Minibinder mutations against an Opitutae NadR/Ttd14 protein

The target is the NadR/Ttd14 AAA domain-containing protein from Opitutae.

Target sequence: MPNPLIKVRRIVFLGAECTGKSTIARAVAEHFGEPCSNEYVRQHVEQLDRPLDESDLEPIAQGQIRLEDDAYAKAARYVFHDTNLLSTILYAEQYFNTSIHWVDERFHSRIYDRYYFCQPDIPWKADPGQRVSPQERERLHKQFESILERFRIPYITLKGSPEKRLNTVLETLT

Starting binder sequence: GPTKKEKLERIREVAKILEKQFGYLEKLEEKAGEKGTFIKYYSEKDNLILYISYNDDWVMAQIKPKKQ

Folding the sequences together gives this model.
């Protein structure tokens, strides 16, 4: 019989834009020497010559899944996800008042082992690929909190400096 | 719901806030209609394109490098 497989644990970082989500996801991945999947929508937006619209939701979901799969294939013990399809579901609801059945099904079909939820307690600063104003960041934060509660997803909050956030992850992941 | 004019005014308010970070925002394009309302801006300071759009109750900024 083959040896038992070591299950790769999927660790998700969520938060509104400008909450340091990508920074902490990358820092944790580097600490463990493990892969991290990026937020696909950022590269999608860079190629657009128009605002996002509803027709972008499925390509964004497909791209996000591909990044998760590529990272997972390289992982030994952990794979870190800078967001997942929960963001796509929330975005579809909040900006387009819609839902996409296969995206919902795909999100619920994959097991994610831990969620870290970044608080909007760092200075707001727009950068390429972002889609938020300061007021929108606060609203989206509350909507992320609401969807996490609605889906009964346990999460650990990340707040404070990058160093404090990293320490929180290291202390709670192990 | 808000009129086209009201949507555009909300977009300009957000653009003014973003000028703190991006400097003067030059309007390149403005669209208002059933398919959406947005203003496309250019930031020479950072060489960025900004699409500021009205979606339901909120204004979004979508930011990309101009070189694309």
């Amino acid at each position: 019989m083959p040896n038992p497989l070591i299950k790769v644990r999927r660790i998700v970082f969520l938060g509104a834009e400008c909450t340091g989500k990508s920074t902490i996801a990358r820092a944790v991945a580097e600490h463990f020497g493990e892969p991290c999947s990026n937020e696909y929508v950022r590269q999608h937006v860079e190629q657009l010559d128009r605002p996002l619209d509803e027709s972008d939701l499925e390509p964004i979901a497909q791209g996000q899944i591909r990044l998760e799969d590529d990272a997972y294939a390289k992982a030994a013990r952990y794979v870190f996800h800078d967001t997942n399809l929960l963001s796509t579901i929330l975005y579809a609801e909040q900006y387009f008042n819609t839902s996409i059945h296969w995206v919902d099904e795909r999100f619920h079909s994959r097991i994610y082992d831990r969620y870290y939820f970044c608080q909007p307690d760092i200075p707001w600063k727009a950068d390429p690929g972002q889609r938020v104003s300061p007021q929108e960041r606060e609203r989206l934060h509350k909507q992320f909190e609401s969807i996490l509660e609605r889906f009964r997803i346990p999460y650990i909050t990340l707040k404070g400096s990058p160093e404090k956030r990293l320490n929180t992850v290291l202390e709670t992941l192990t | 719901g808000p009129t086209k004019k009201e949507k555009l005014e909300r977009i300009r308010e957000v653009a003014k806030i973003l000028e703190k970070q991006f400097g003067y925002l030059e309007k390149l394009e403005e669209k208002a209609g059933e398919k959406g309302t947005f203003i496309k801006y250019y930031s020479e300071k950072d060489n960025l394109i900004l699409y500021i759009s009205y979606n339901d109750d909120w204004v979004m900024a979508q930011i990309k490098p101009k070189k694309q």

Every structure and binding effect described here is computed, and none has been measured.

What does Gly36→Gln do in a binder loop, where the glycine makes no steady contact with the target? Predicted affinity increases, and this variant becomes the working design. Gln36 hydrogen-bonds to the backbone of target Leu52, probably because its long polar side chain spans a gap that glycine cannot. Elsewhere, binder Ile17 meets target Trp124 and binder Lys35 forms a salt bridge with target Glu54, while binder Trp58 trades some packing for a hydrogen bond.

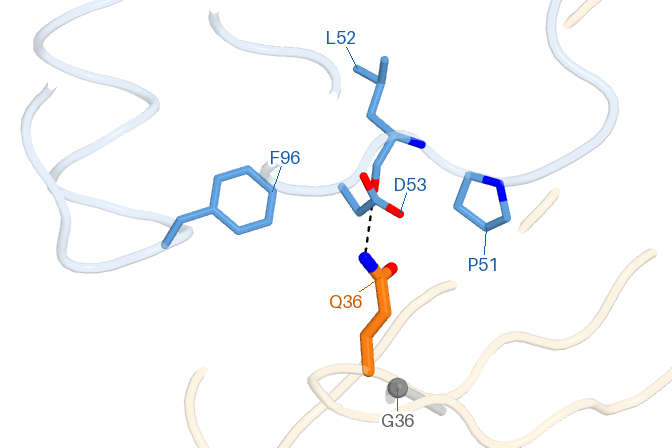
Gly36→Gln, with the old residue in gray, the new one in orange, and target Pro51, Leu52, Asp53 and Phe96 in blue. In every panel, a dashed line is a polar contact in that particular model; a bond that most other predictions lack is treated as absent in the text.

How does Ile63→Lys fare in the binder's fourth strand? The isoleucine lies against target Ala126, Asp127 and Pro128, and its backbone pairs with those of Gly129 and Gln130. Predicted affinity is far lower, so Ile63 stays. The mutant cannot be placed reliably on the target, leaving no new contacts to read. A flexible, charged side chain plausibly suits this closely packed site less well than a branched, nonpolar one that favors strands.

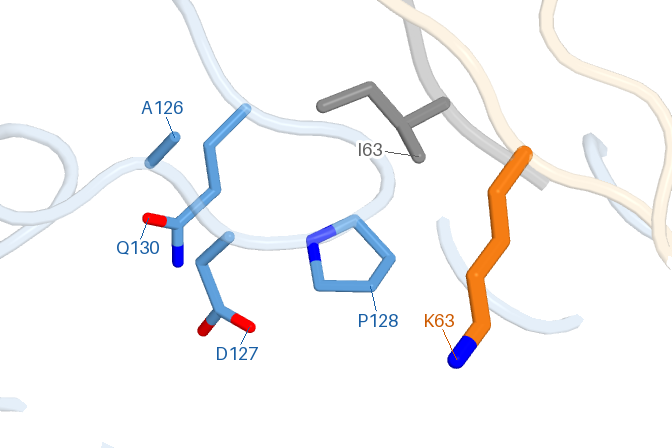
Ile63→Lys beside target Ala126, Asp127, Pro128 and Gln130.

What follows from Tyr51→Ser in the binder's third strand? The tyrosine rests on target Arg50 and Pro51 and hydrogen-bonds to the backbone of Asp49 and Arg50. The mutation is predicted to be strongly deleterious and is dropped. Again the modelled complex is too uncertain to interpret, but serine is probably too small and polar to cover this stretch of target loop.

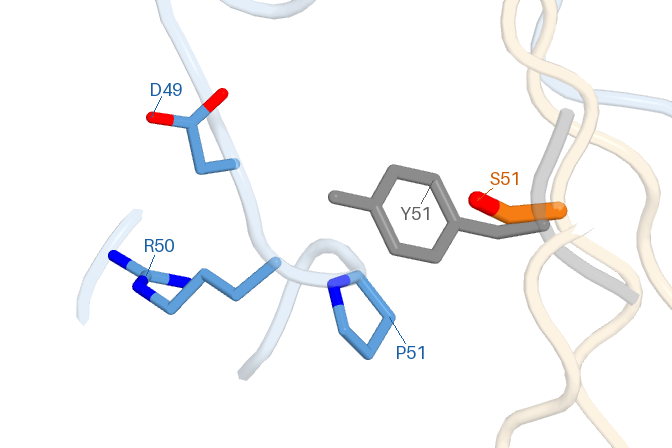
Tyr51→Ser beside target Asp49, Arg50 and Pro51.

What about Phe38→Met in the binder's second strand, where the ring sits against target Pro51? Predicted affinity decreases, and the working design keeps Phe38. Methionine touches the same proline, so the difference may lie in the quality of the contact. A flat aromatic face generally stacks well on a proline ring, which a flexible chain imitates only loosely.

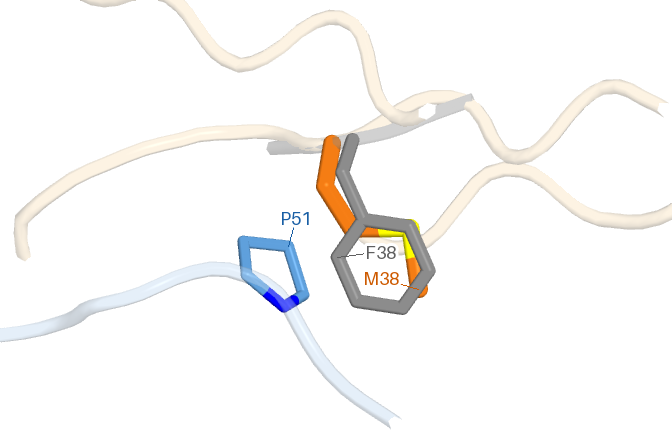
Phe38→Met next to target Pro51.

How does the binder respond to Arg10→Lys/Tyr51→Ile? Arg10, in its first helix, has no steady target contact, while Tyr51 packs and hydrogen-bonds along target Asp49 to Pro51. Predicted affinity is higher, and both mutations are carried forward. Ile51 lies against target Asp49, Arg50 and Pro51 without the tyrosine's hydrogen bonds. Binder Gln36 gains contact with target Pro51 and binder Leu18 with target Pro134, although the Ile17 and Lys35 contacts from the first trial disappear. Set beside the serine result, this suggests that position 51 needs nonpolar bulk more than a hydroxyl, though neither mutation is tested alone.

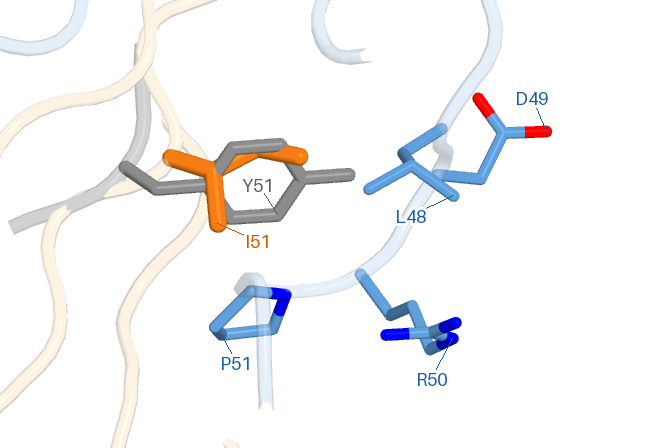
Tyr51→Ile with target Leu48, Asp49, Arg50 and Pro51.

What is the effect of Leu18→Ser in the binder's first helix, where leucine nestles against target Trp124 and Pro134? Predicted affinity decreases sharply, and Leu18 is retained. Serine makes no lasting target contact, and binder Val14 and Gln21 lose theirs as well, though a few polar contacts form elsewhere. The leucine seems to be a hydrophobic anchor that holds the helix on the target.

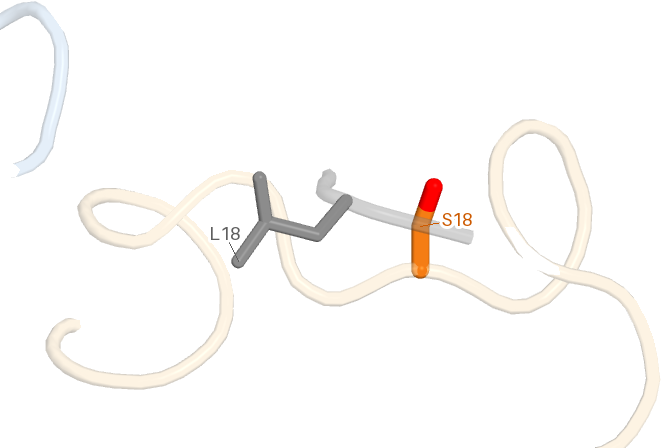
Leu18→Ser, with the earlier binder superimposed on the new pose.

What happens with Lys64→Ile in the binder's fourth strand? The lysine touches target Glu46, hydrogen-bonds to the backbone of target Leu48 and forms a salt bridge with Asp49. Predicted affinity is much lower, so the lysine stays. Of those partners, isoleucine keeps only Glu46. The likely cost is the loss of the charged amino group, which complements both an acidic side chain and a backbone carbonyl.

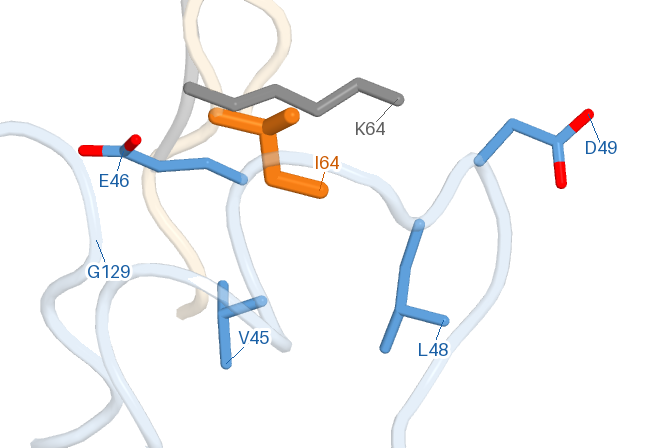
Lys64→Ile among target Val45, Glu46, Leu48, Asp49 and Gly129.

What comes of Asp56→Asn, at a binder loop position with no steady target contact? The mutation is predicted to be beneficial and joins the working design. Asn56 hydrogen-bonds to the backbone of target Gln94 and rests against Tyr95, which binder Asn55 now touches too. Binder Lys40 and Ala61 also gain hydrogen bonds, while a few packing contacts fade. Unlike aspartate, asparagine is neutral and its side chain can donate a hydrogen bond to a carbonyl, which may let the loop settle onto the target.

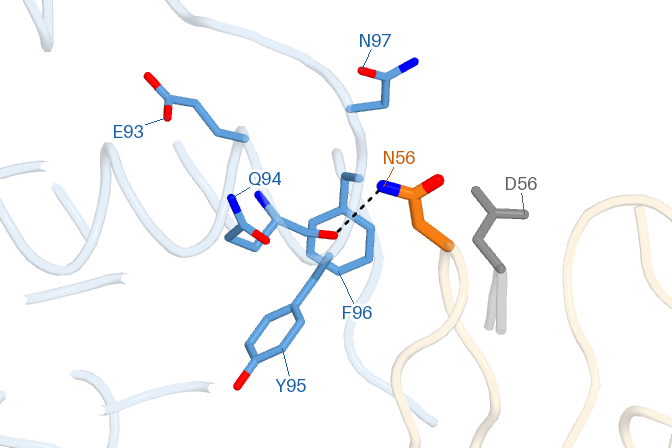
Asp56→Asn alongside target Glu93 through Asn97.

How does Val59→Arg/Ile63→Asp play out in the binder's fourth strand? The backbone of Val59 hydrogen-bonds to target Ser133 and Glu136, while Ile63 covers target Ala126 to Pro128 and pairs with Gly129 and Gln130. Predicted affinity decreases greatly, and neither mutation is kept. Arg59 only grazes target Val132, Asp63 retains just Pro128, and both positions lose their backbone hydrogen bonds. Replacing two branched, nonpolar residues with charged ones probably disrupts the strand pairing. That agrees with Ile63→Lys, but the two effects cannot be separated here.

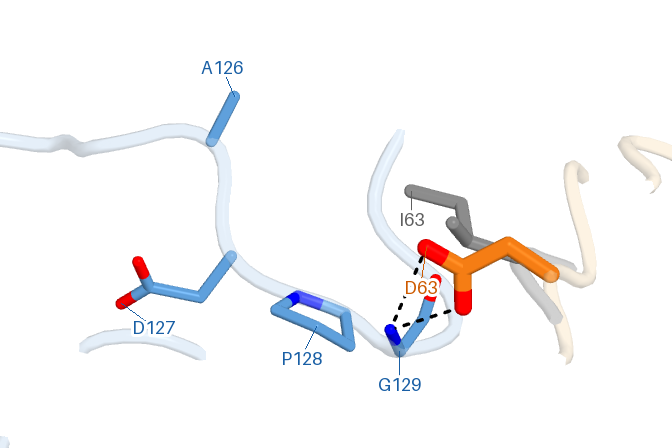
Ile63→Asp beside target Ala126, Asp127, Pro128 and Gly129.

What about Lys40→Ile in the binder's second strand, where lysine hydrogen-bonds to the backbone of target Asp49? It is predicted to be roughly neutral, and the working design is left as it is. Isoleucine merely brushes Asp49. The lost bond appears to contribute little, perhaps because water can satisfy the same backbone group.

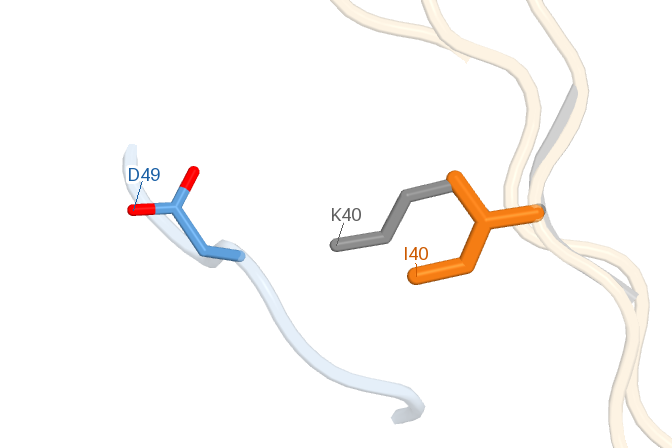
Lys40→Ile next to target Asp49.

How does Ile17→Leu fare in the binder's first helix, where isoleucine now only skims target Pro134 and Gln135? Predicted affinity is about the same, so Ile17 remains. Leucine sits more fully against Gln135, but a nonpolar contact with a polar residue at the edge of the interface probably offers little.

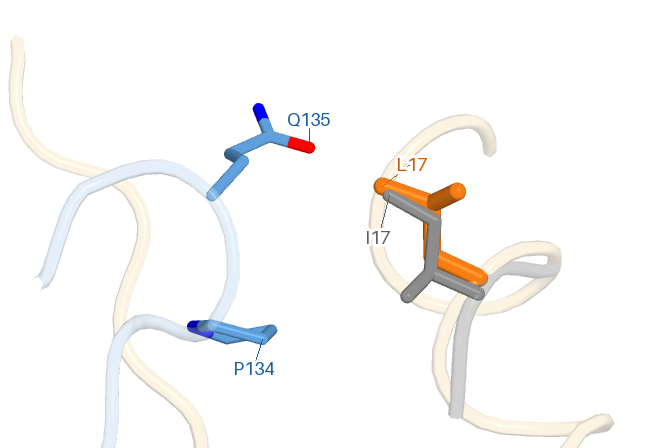
Ile17→Leu near target Pro134 and Gln135.

What does Leu48→Ile/Gln62→Ala do? Binder Leu48, in the third strand, scarcely reaches target Pro128. Binder Gln62, in the fourth, fits against target Val45, Pro51 and Leu52 and hydrogen-bonds to the backbone of Arg50 and Leu52. Predicted affinity is lower, and the pair is set aside. Ile48 has no steady contact, and Ala62 makes only glancing ones with target Val45, Gln130 and Arg131. Losing the glutamine's reach and amide group is the likelier cause, although this trial does not isolate it.

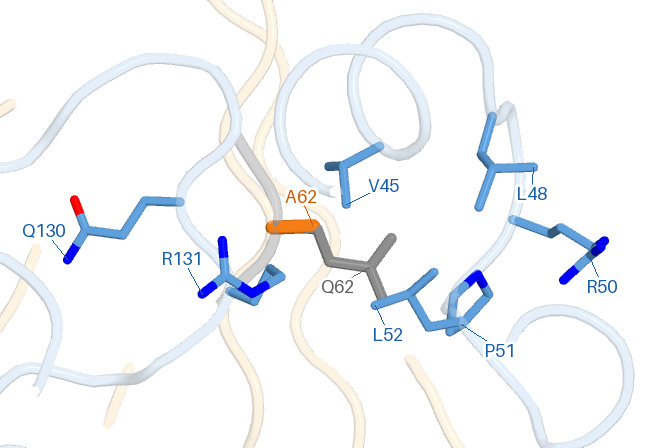
Gln62→Ala among target Val45, Leu48, Arg50, Pro51, Leu52, Gln130 and Arg131.

What follows from Met60→Phe in the binder's fourth strand, where methionine contacts target Leu52 and Tyr95? Predicted affinity is essentially unchanged, and Met60 stays. The ring keeps Tyr95 and exchanges Leu52 for target Val132 and Ser133, while binder Ala61 loses its backbone bond to target Arg131. Gains and losses may cancel at a site that accepts either large nonpolar side chain.

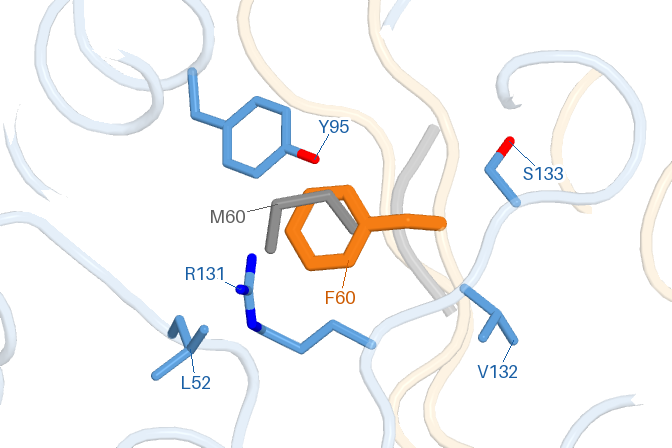
Met60→Phe with target Leu52, Tyr95, Arg131, Val132 and Ser133.

How does the binder respond to Ile17→Trp/Ala61→Gln? Ile17 lightly touches target Pro134 and Gln135, and Ala61, in the fourth strand, pairs with the backbone of target Arg131. The combination is predicted to be highly deleterious and is not adopted. Trp17 lies on target Trp124 and Pro134, and Gln61 keeps the backbone bond while adding target Val132 and Ser133. However, binder Leu18 loses target Trp124, and binder Gln21 loses target Ala126. One or both larger side chains may push the helix out of its seat.

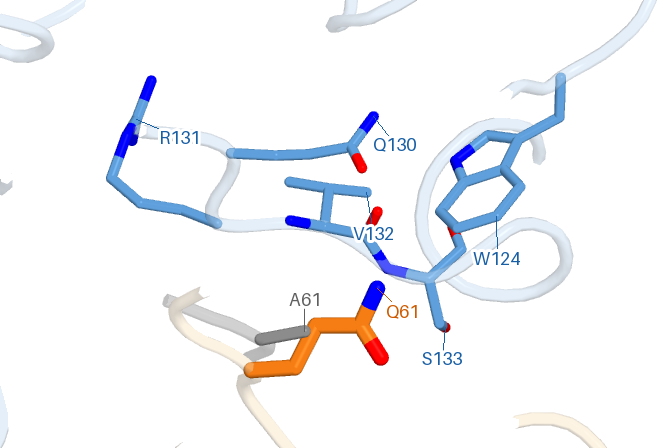
Ala61→Gln near target Trp124 and Gln130 through Ser133.

What is the effect of Val14→Ser in the binder's first helix, where valine leans on target Ser133? The mutation is predicted to be about neutral, and Val14 is kept. Serine hardly reaches target Gln135, and binder Asn55 and Ile63 shed some packing. Unlike Leu18, this valine seems to do little to anchor the helix.

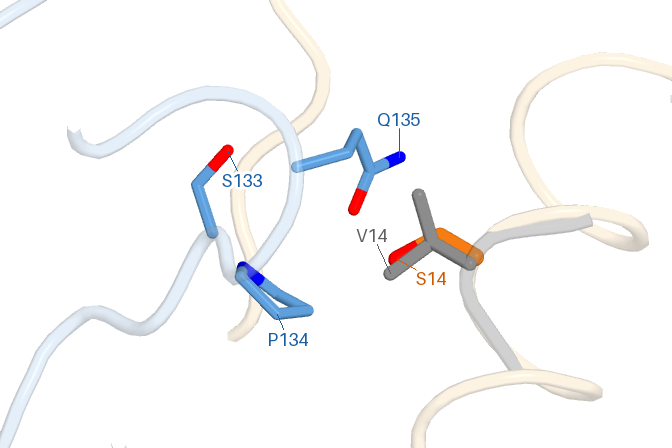
Val14→Ser near target Ser133, Pro134 and Gln135.

The best design overall carries Arg10→Lys/Gly36→Gln/Tyr51→Ile/Asp56→Asn. Its predicted affinity is far higher than that of the starting binder, and its interface is modelled with confidence.

Final binder sequence: GPTKKEKLEKIREVAKILEKQFGYLEKLEEKAGEKQTFIKYYSEKDNLILIISYNNDWVMAQIKPKKQ

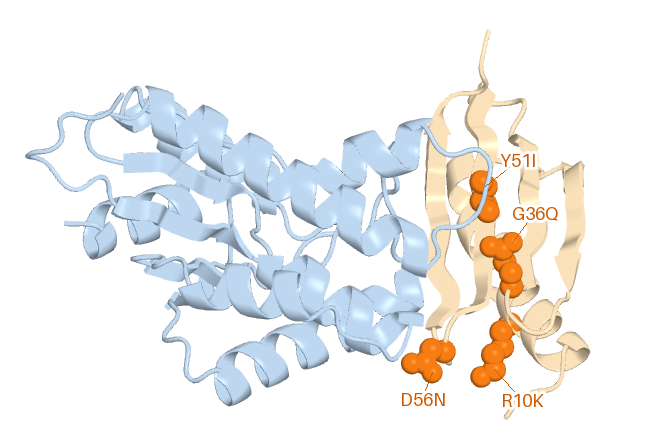
The whole final complex, with the target in pale blue, the binder in pale orange and side chains that differ from the start as orange spheres.

What, then, does this target want from a binder? The predictions favor a fourth strand that hydrogen-bonds through its backbone along target Gly129 to Ser133. On that strand they favor a branched, nonpolar Ile63 against target Pro128 and a positive Lys64 beside target Asp49, with either methionine or phenylalanine at position 60. Branched Val59, small Ala61 and hydrogen-bonding Gln62 also look preferable, though that evidence comes from paired mutations. Binder Trp58 makes broad contacts but is untested.

Around this strand, the predictions favor hydrophobic Leu18 against target Trp124 and Pro134, and aromatic Phe38 with a bulky nonpolar residue at binder position 51 over target Pro51. They also favor neutral amides at binder loop positions 36 and 56, within reach of the target's backbone. Binder positions 14, 17 and 40 tolerate the single mutations tried. For predicted affinity, the things to avoid are charge at binder position 63, loss of the lysine at 64, serine at 18 or 51, methionine at 38, and added bulk at 17 and 61 together.